Q: The target is a BrnT family toxin from Pseudomonadota: MKIEYDQNKREKTLLERGIDFARASEIFAGMHFTAEDCRQDYGEIRKITVGKLDARIVVMVWTPRGNGRRIISMRKANEREIKRFEKYLG

The starting nanobody, numbered sequentially along its chain, is: QVQLVQSGGGLVQAGGSLRLSCAASVRLSSIIIMGWYRQAPGKQRELVADINSGGSTHYADSGKGRFTISRDNAKNTVYLQMNRLKPEDTAVYYCHAPYGPSDTDEAWGQGTQVTVSS

Folding the sequences together gives this model.
Amino acid sequence: MKIEYDQNKREKTLLERGIDFARASEIFAGMHFTAEDCRQDYGEIRKITVGKLDARIVVMVWTPRGNGRRIISMRKANEREIKRFEKYLG
Amino acid sequence: QVQLVQSGGGLVQAGGSLRLSCAASVRLSSIIIMGWYRQAPGKQRELVADINSGGSTHYADSGKGRFTISRDNAKNTVYLQMNRLKPEDTAVYYCHAPYGPSDTDEAWGQGTQVTVSS
């Protein structure tokens, strides 16, 4: 699976949050839950995925791109989200 | 912006039933997990029940066996059916949907009072 992203946003997210967009395929390979992001008309389909990276729960937004996926954002789950999601993610 | 509009609630005698509703401004397929919290006077807000996008449910011990959470995707609405209500269930009930690109992206309903009299 090809992973795409804005390089500047990847670097900012890695610096500020310690999370690398380039590792998104590891999240998709594990247990995860995905919903369509219909909060507004983005001009494209956007999806929100909750999954794990290095045993931590992460939340990422992405969009399909041909045979690949473009990562829009990624963050760690907060304490409330961990309590809500951990029972579903193992 | 996701908006959650609640309905239901009110005053009921112990042993009675109420159904709370929470309508979302977006399709429920766009919400990974949705749930109900409650807050009694002087207490912290606590999770009551939630349901994920796959339909799996979780219940806090306080309502397990008495409360049922469900979704109606056609109406973009989540329900909390509360049976065999007790005075300790008296609280303001809130629906909640945590999601988005920021750890502060979340929506709360406006709250509805549930009062259970003895």

A: Every structure and every effect on binding here is a model's prediction, with no assay behind it.

Q: The first trial makes Ser30Val and Ile33Ala in the binder's CDR1. What happens?

A: The starting design has no reliable docked position, so neither residue has a known partner. The pair is predicted to be neutral. The complex remains uncertain, and the starting design stays as the baseline, the best design so far.

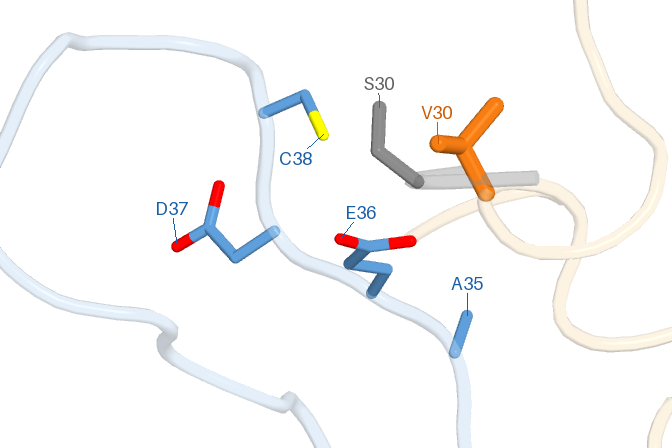
Ser30Val near target Ala35, Glu36, Asp37 and Cys38, with the old side chain gray, the new one orange and target residues blue. Only one of the repeated predictions is pictured each time, with dashes for its possible hydrogen bonds; the text counts only contacts that most of the models share.

Q: What about Asp50Lys in CDR2 with His96Gln in CDR3?

A: Neither original residue has contacts that can be trusted. Predicted affinity falls, and the edits are dropped. One of them reverses a charge, but with no settled pose the cause is unclear.

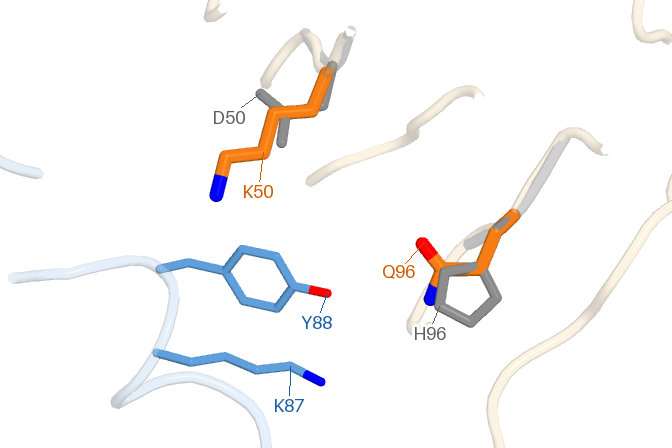
Asp50Lys and His96Gln with target Lys87 and Tyr88, the old binder overlaid on the new pose.

Q: And Gly35Asp, in CDR1?

A: The glycine has no established partner. The variant scores below the baseline and is still not reliably placed. A charged side chain may be hard to fit where there was none, though no contacts confirm this.

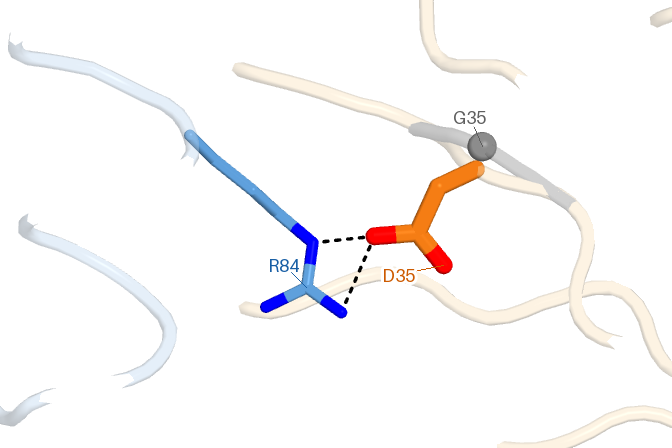
Gly35Asp beside target Arg84.

Q: How does Ser53Tyr in CDR2 fare?

A: What the serine touches is unknown at this stage. The edit is predicted to be deleterious. The larger ring brings no definite docking, so contacts cannot explain the loss.

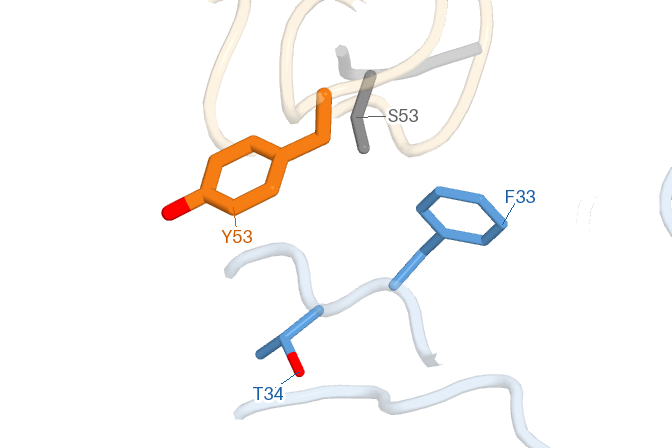
Ser53Tyr near target Phe33 and Thr34.

Q: Next come His58Tyr in CDR2 and Tyr99Trp in CDR3. What do they do?

A: Both start without dependable contacts. Predicted binding is far stronger, and this becomes the baseline. A defined pose emerges: Tyr58 rests against target Lys87 and forms a backbone hydrogen bond with target Tyr88, both helical residues, while Trp99 lies against Arg39 in a target loop. Aromatic rings suit the long stems of lysine and arginine, which may help, but neither edit can be credited alone.

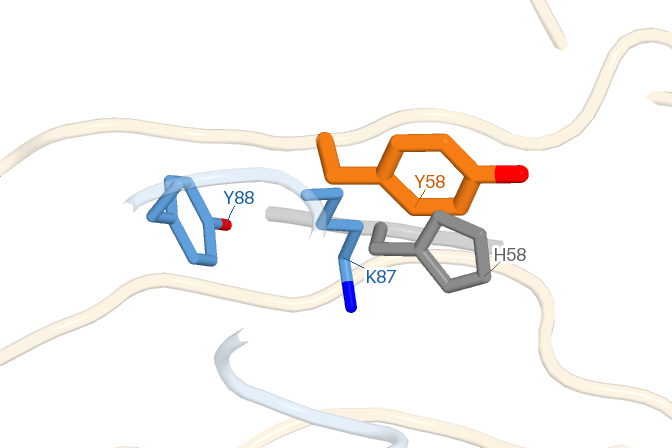
His58Tyr with target Lys87 and Tyr88.

Q: What follows from Gly35Lys in CDR1 and Ile51Met in CDR2?

A: Gly35 only grazes target Arg84, and Ile51 brushes target Tyr88. Predicted affinity falls sharply, so the baseline stands. The pose becomes uncertain again. Since aspartate was also disfavored at 35, lack of room is a more plausible cause than the sign of the charge, though the methionine may contribute.

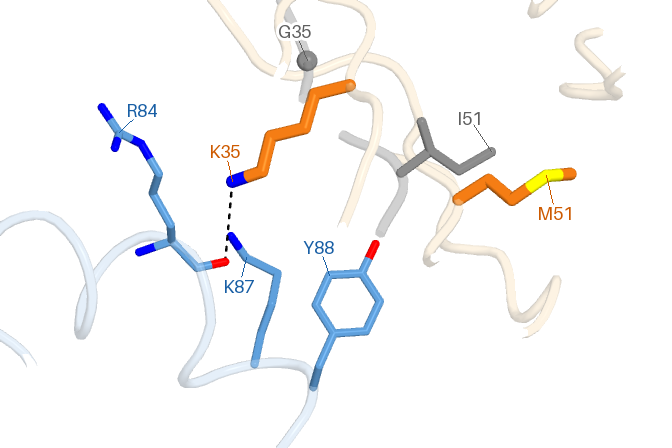
Gly35Lys and Ile51Met near target Arg84, Lys87 and Tyr88.

Q: And Ser56Lys in CDR2 together with Asp105Gly in CDR3?

A: Ser56 sits against target Tyr88, and Asp105 has a marginal contact with target Arg80. The calculation strongly disfavors the pair, and no dependable pose survives. Removing an acid and adding a base may suit this positively charged surface poorly, but their separate effects are unknown.

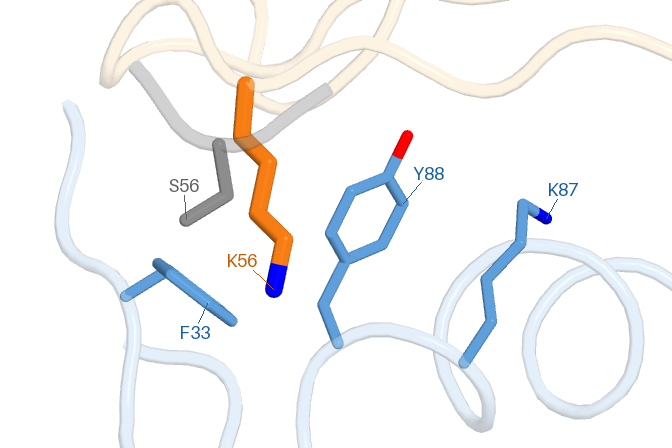
Ser56Lys near target Phe33, Lys87 and Tyr88.

Q: What about Pro98Ile and Trp99Tyr, both in CDR3?

A: Pro98 scarcely reaches target Arg84, while Trp99 leans on target Arg39. The pair is predicted to be beneficial and is carried forward. Ile98 nestles against target Arg84 and Phe85, and the restored Tyr99 keeps the Arg39 contact. Binder Tyr37 gains a hydrogen bond to target Arg84, although binder Arg27 loses its salt bridge to target Glu36. Better hydrophobic coverage of the helix is a likely contributor, and tryptophan is evidently dispensable in this combination.

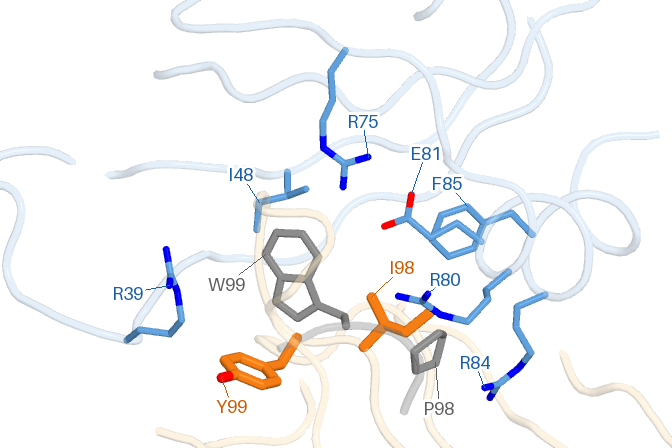
Pro98Ile and Trp99Tyr among target Arg39, Ile48, Arg80, Arg84 and Phe85.

Q: How do Ser53Thr and Ser56Arg in CDR2 compare?

A: Ser53 hydrogen-bonds to the backbone of target Thr34 and touches Ala35, along a strand; Ser56 lies against target Tyr88. The variant scores level with the baseline, which is kept. Thr53 lacks that hydrogen bond but contacts target Phe33, Thr34 and Ala35, while Arg56 touches Tyr88 and bonds to its backbone. Gains and losses may cancel, and a positive charge at 56 is tolerated here.

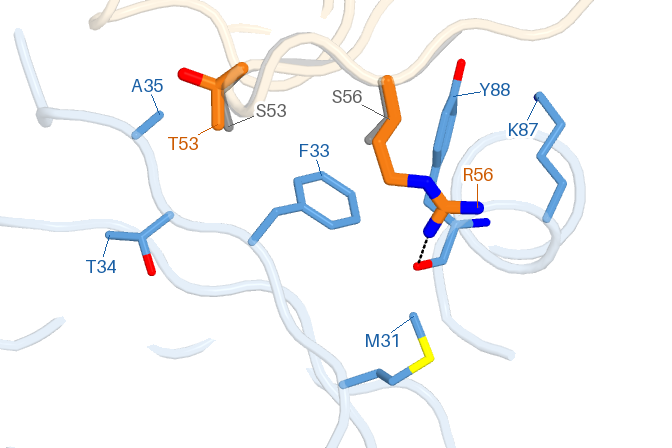
Ser53Thr and Ser56Arg with target Phe33, Thr34, Ala35, Lys87 and Tyr88.

Q: What does Ile98Leu do by itself?

A: The isoleucine contacts target Arg84 and Phe85. Predicted affinity rises, making this the new baseline. Leucine keeps both partners, but other contacts rearrange: binder Ile33 reaches target Phe33, Tyr58 settles against target Tyr88, and Asp103 hydrogen-bonds to target Asn78, while some packing against the target's Arg84 and Phe85 is lost. Moving the branch point away from the backbone probably lets the loops seat better.

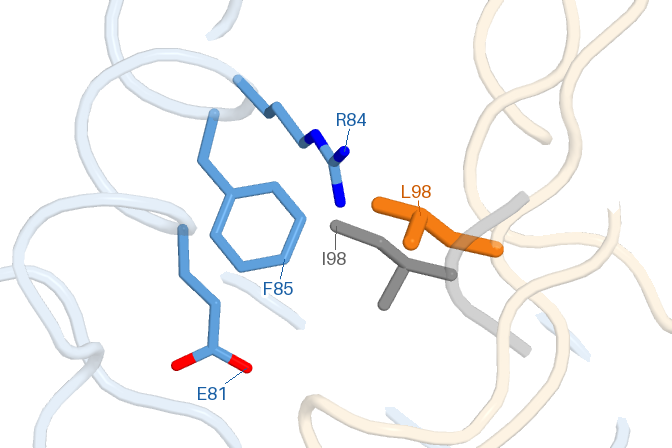
Ile98Leu beside target Glu81, Arg84 and Phe85.

Q: And Ser56Gly in CDR2 with Thr104Ser in CDR3?

A: Ser56 now has both packing and a backbone hydrogen bond with target Tyr88; Thr104 has no lasting partner. Predicted binding is essentially unchanged, and the edits are not kept. Glycine preserves the backbone bond, although binder Tyr58 loses its own, and Ser104 stays clear of the target. Neither original side chain seems essential.

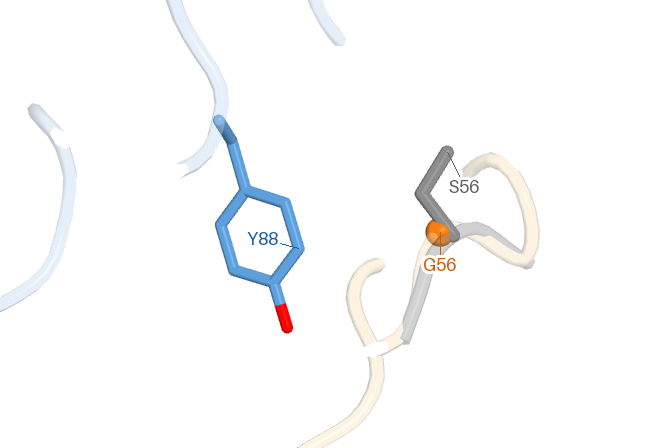
Ser56Gly beside target Tyr88.

Q: What happens with Ser30Glu in CDR1 and Ser102Trp in CDR3?

A: Ser30 tucks against target Glu36 and Cys38, and Ser102 lightly touches target Arg75 and Glu81. The variant scores far below the baseline and can no longer be placed with confidence. Glutamate could repel target Glu36, or tryptophan could crowd the interface; either might be enough.

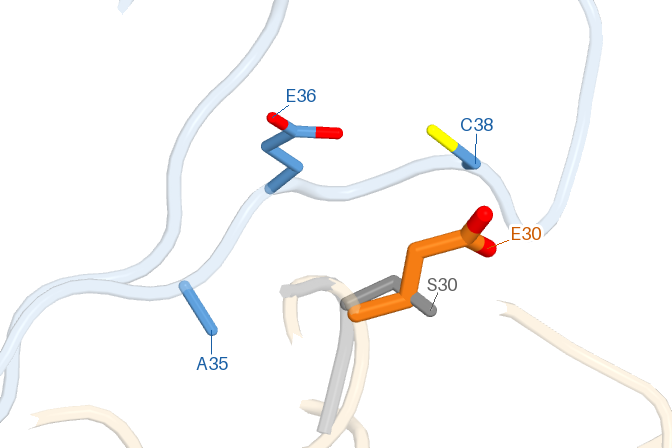
Ser30Glu near target Ala35, Glu36 and Cys38.

Q: What about Asn52Leu in CDR2?

A: The asparagine lies against target Phe33 and Tyr88. Predicted binding is weaker, so it stays. Leucine touches the same rings, but binder Ile33 loses target Phe33 and Ser56 loses its backbone bond to target Tyr88. Despite the aromatic surroundings, a more hydrophobic residue seems to unsettle its neighbors.

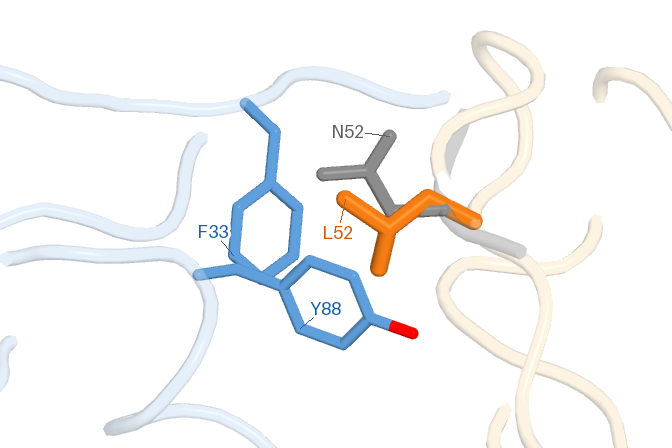
Asn52Leu with target Phe33 and Tyr88.

Q: And Arg27His, in CDR1?

A: In this baseline the arginine makes only glancing contact with target Glu36. The edit is predicted to be neutral and is set aside. Histidine has no persistent partner, suggesting that this peripheral position contributes little.

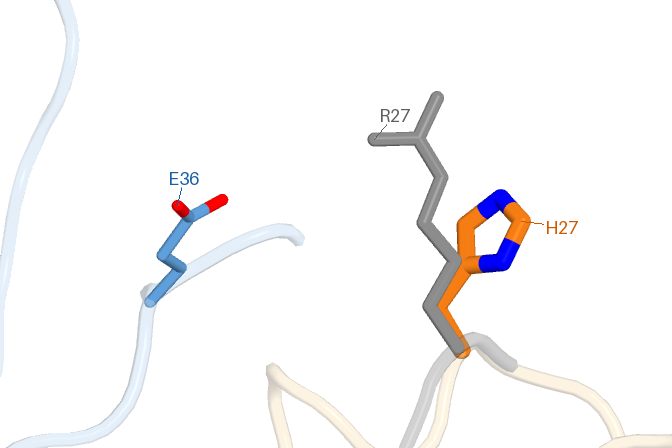
Arg27His near target Glu36.

Q: How do Ser53Met and Tyr58Leu fare in CDR2?

A: Ser53 bonds to the backbone of target Thr34 and touches Ala35; Tyr58 covers target Lys87 and Tyr88, with a backbone bond to the latter. Together the edits are predicted to be severely deleterious. Both new residues still pack, but those hydrogen bonds disappear, as does the salt bridge from binder Asp50 to target Lys87. Hydrophobic contact alone apparently cannot replace this polar network.

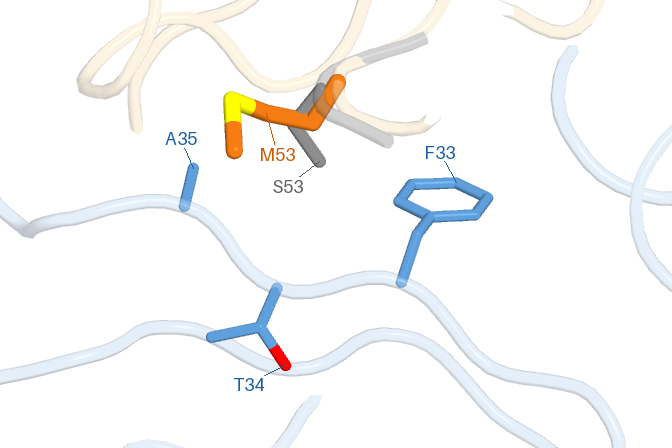
Ser53Met beside target Phe33, Thr34 and Ala35.

Q: What about Asp50Trp and Ser56Tyr, also in CDR2?

A: Asp50 forms a salt bridge with target Lys87, and both hydrogen-bonds to and lies against target Tyr88, which Ser56 also holds. Predicted affinity falls steeply, and the pair is discarded. The binder shifts, leaving Trp50 against target Phe33 and Tyr88 and Tyr56 without a stable contact. Losing the aspartate's polar anchoring is a likely cause, though the bulk of either ring could matter.

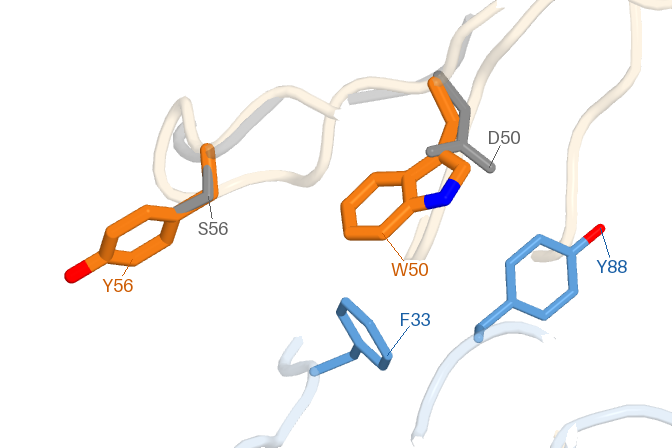
Asp50Trp and Ser56Tyr with target Phe33 and Tyr88, the old binder overlaid on the new pose.

Q: What does Ser53Asn do alone?

A: The serine has its bond to the target Thr34 backbone and its contact with Ala35. The calculation disfavors the edit. Asparagine touches both residues without making the bond, and binder Glu106 loses its salt bridge to target Arg84. Threonine also lacked the bond yet was tolerated alongside Arg56, so size and shape probably matter too.

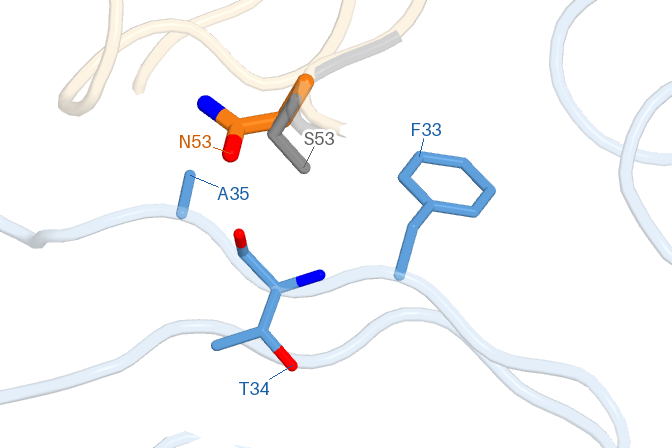
Ser53Asn beside target Phe33, Thr34 and Ala35.

Q: And Ser53Tyr combined with Tyr58His?

A: Ser53 holds the target strand at Thr34 and Ala35, and Tyr58 the target helix at Lys87 and Tyr88. Predicted binding is much weaker, leaving the baseline in place. Tyr53 packs without the hydrogen bond, while His58 keeps Lys87 and the backbone bond but no longer rests on Tyr88. This fits a preference for a small residue at 53 and tyrosine at 58, without apportioning the loss.

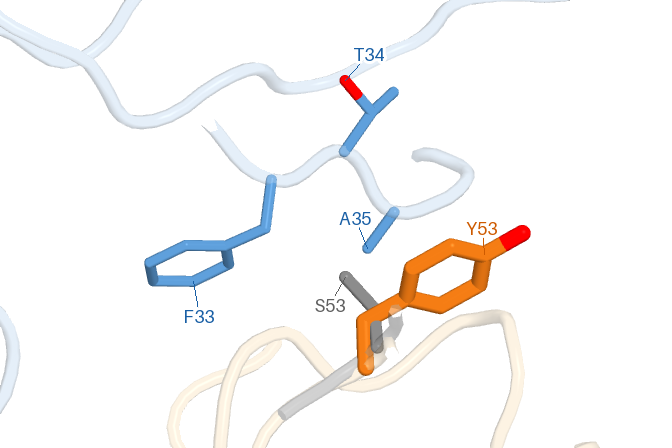
Ser53Tyr beside target Phe33, Thr34 and Ala35.

Q: What comes of Thr57Val in CDR2 and Leu98Asp in CDR3?

A: Thr57 just skims target Tyr88, and Leu98 sits against target Arg84 and Phe85. The variant scores about the same as the baseline and is not adopted. Valine remains marginal, while Asp98 forms salt bridges with target Arg80 and Arg84, and binder Glu106 loses its bridge to Arg84. Charge pairing seems to compensate for the lost leucine packing.

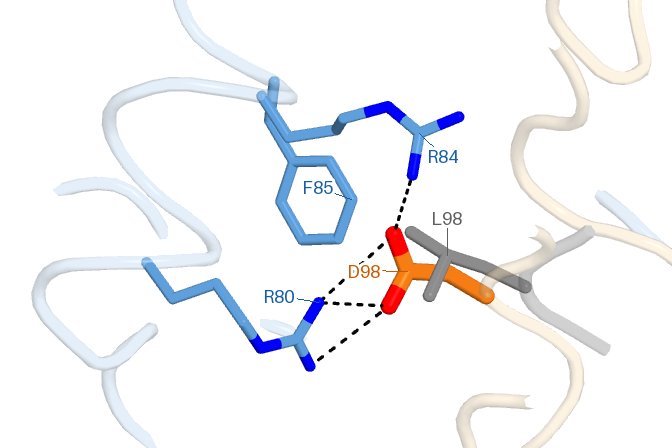
Leu98Asp with target Arg80, Arg84 and Phe85.

Q: Which design comes out best overall?

A: The baseline established by Ile98Leu. It differs from the start only by His58Tyr and Pro98Leu, has a confidently modelled interface, and is predicted to bind far more strongly: QVQLVQSGGGLVQAGGSLRLSCAASVRLSSIIIMGWYRQAPGKQRELVADINSGGSTYYADSGKGRFTISRDNAKNTVYLQMNRLKPEDTAVYYCHALYGPSDTDEAWGQGTQVTVSS

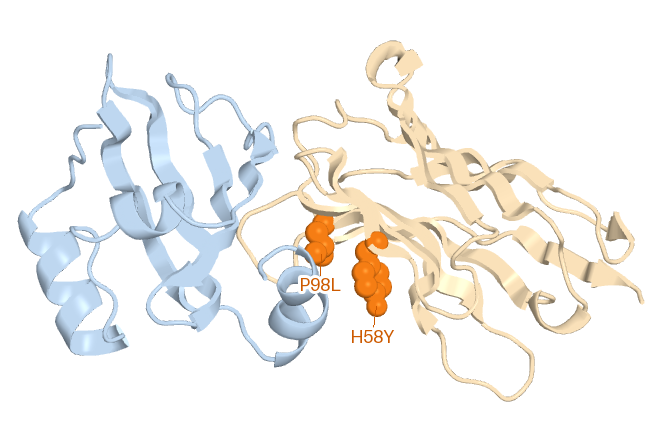
The whole final complex, with the target pale blue, the binder pale orange and the side chains that differ from the start as orange spheres.

Q: So what does this target want from a binder?

A: The predictions favor a grip on both its helix and the neighboring strands. Around target Lys87 and Tyr88, they favor the binder's acidic Asp50, compact Asn52 and aromatic Tyr58. Binder position 53 does best small, with serine bonding to the target Thr34 backbone. Binder Ile32 and Ile33 supply hydrophobic contact around target Phe33, though their importance is not tested in isolation.

In CDR3, leucine at 98 is favored against target Arg84 and Phe85, with aspartate comparable when paired with Val57. Binder Tyr99 and Pro101 lie against target Arg39, Asp103 hydrogen-bonds to target Asn78, and Asp105 and Glu106 pair with the target's Arg39, Arg80 and Arg84.

Binder positions 27, 57 and 104 appear tolerant of the edits tried, and 56 can accept glycine or arginine. The predictions argue against a charged residue at 35, leucine at 52 and larger side chains at 53. Less certainly, because those edits come in pairs, they also disfavor removing the acids at 50 and 105, replacing Tyr58, and combining glutamate at 30 with tryptophan at 102.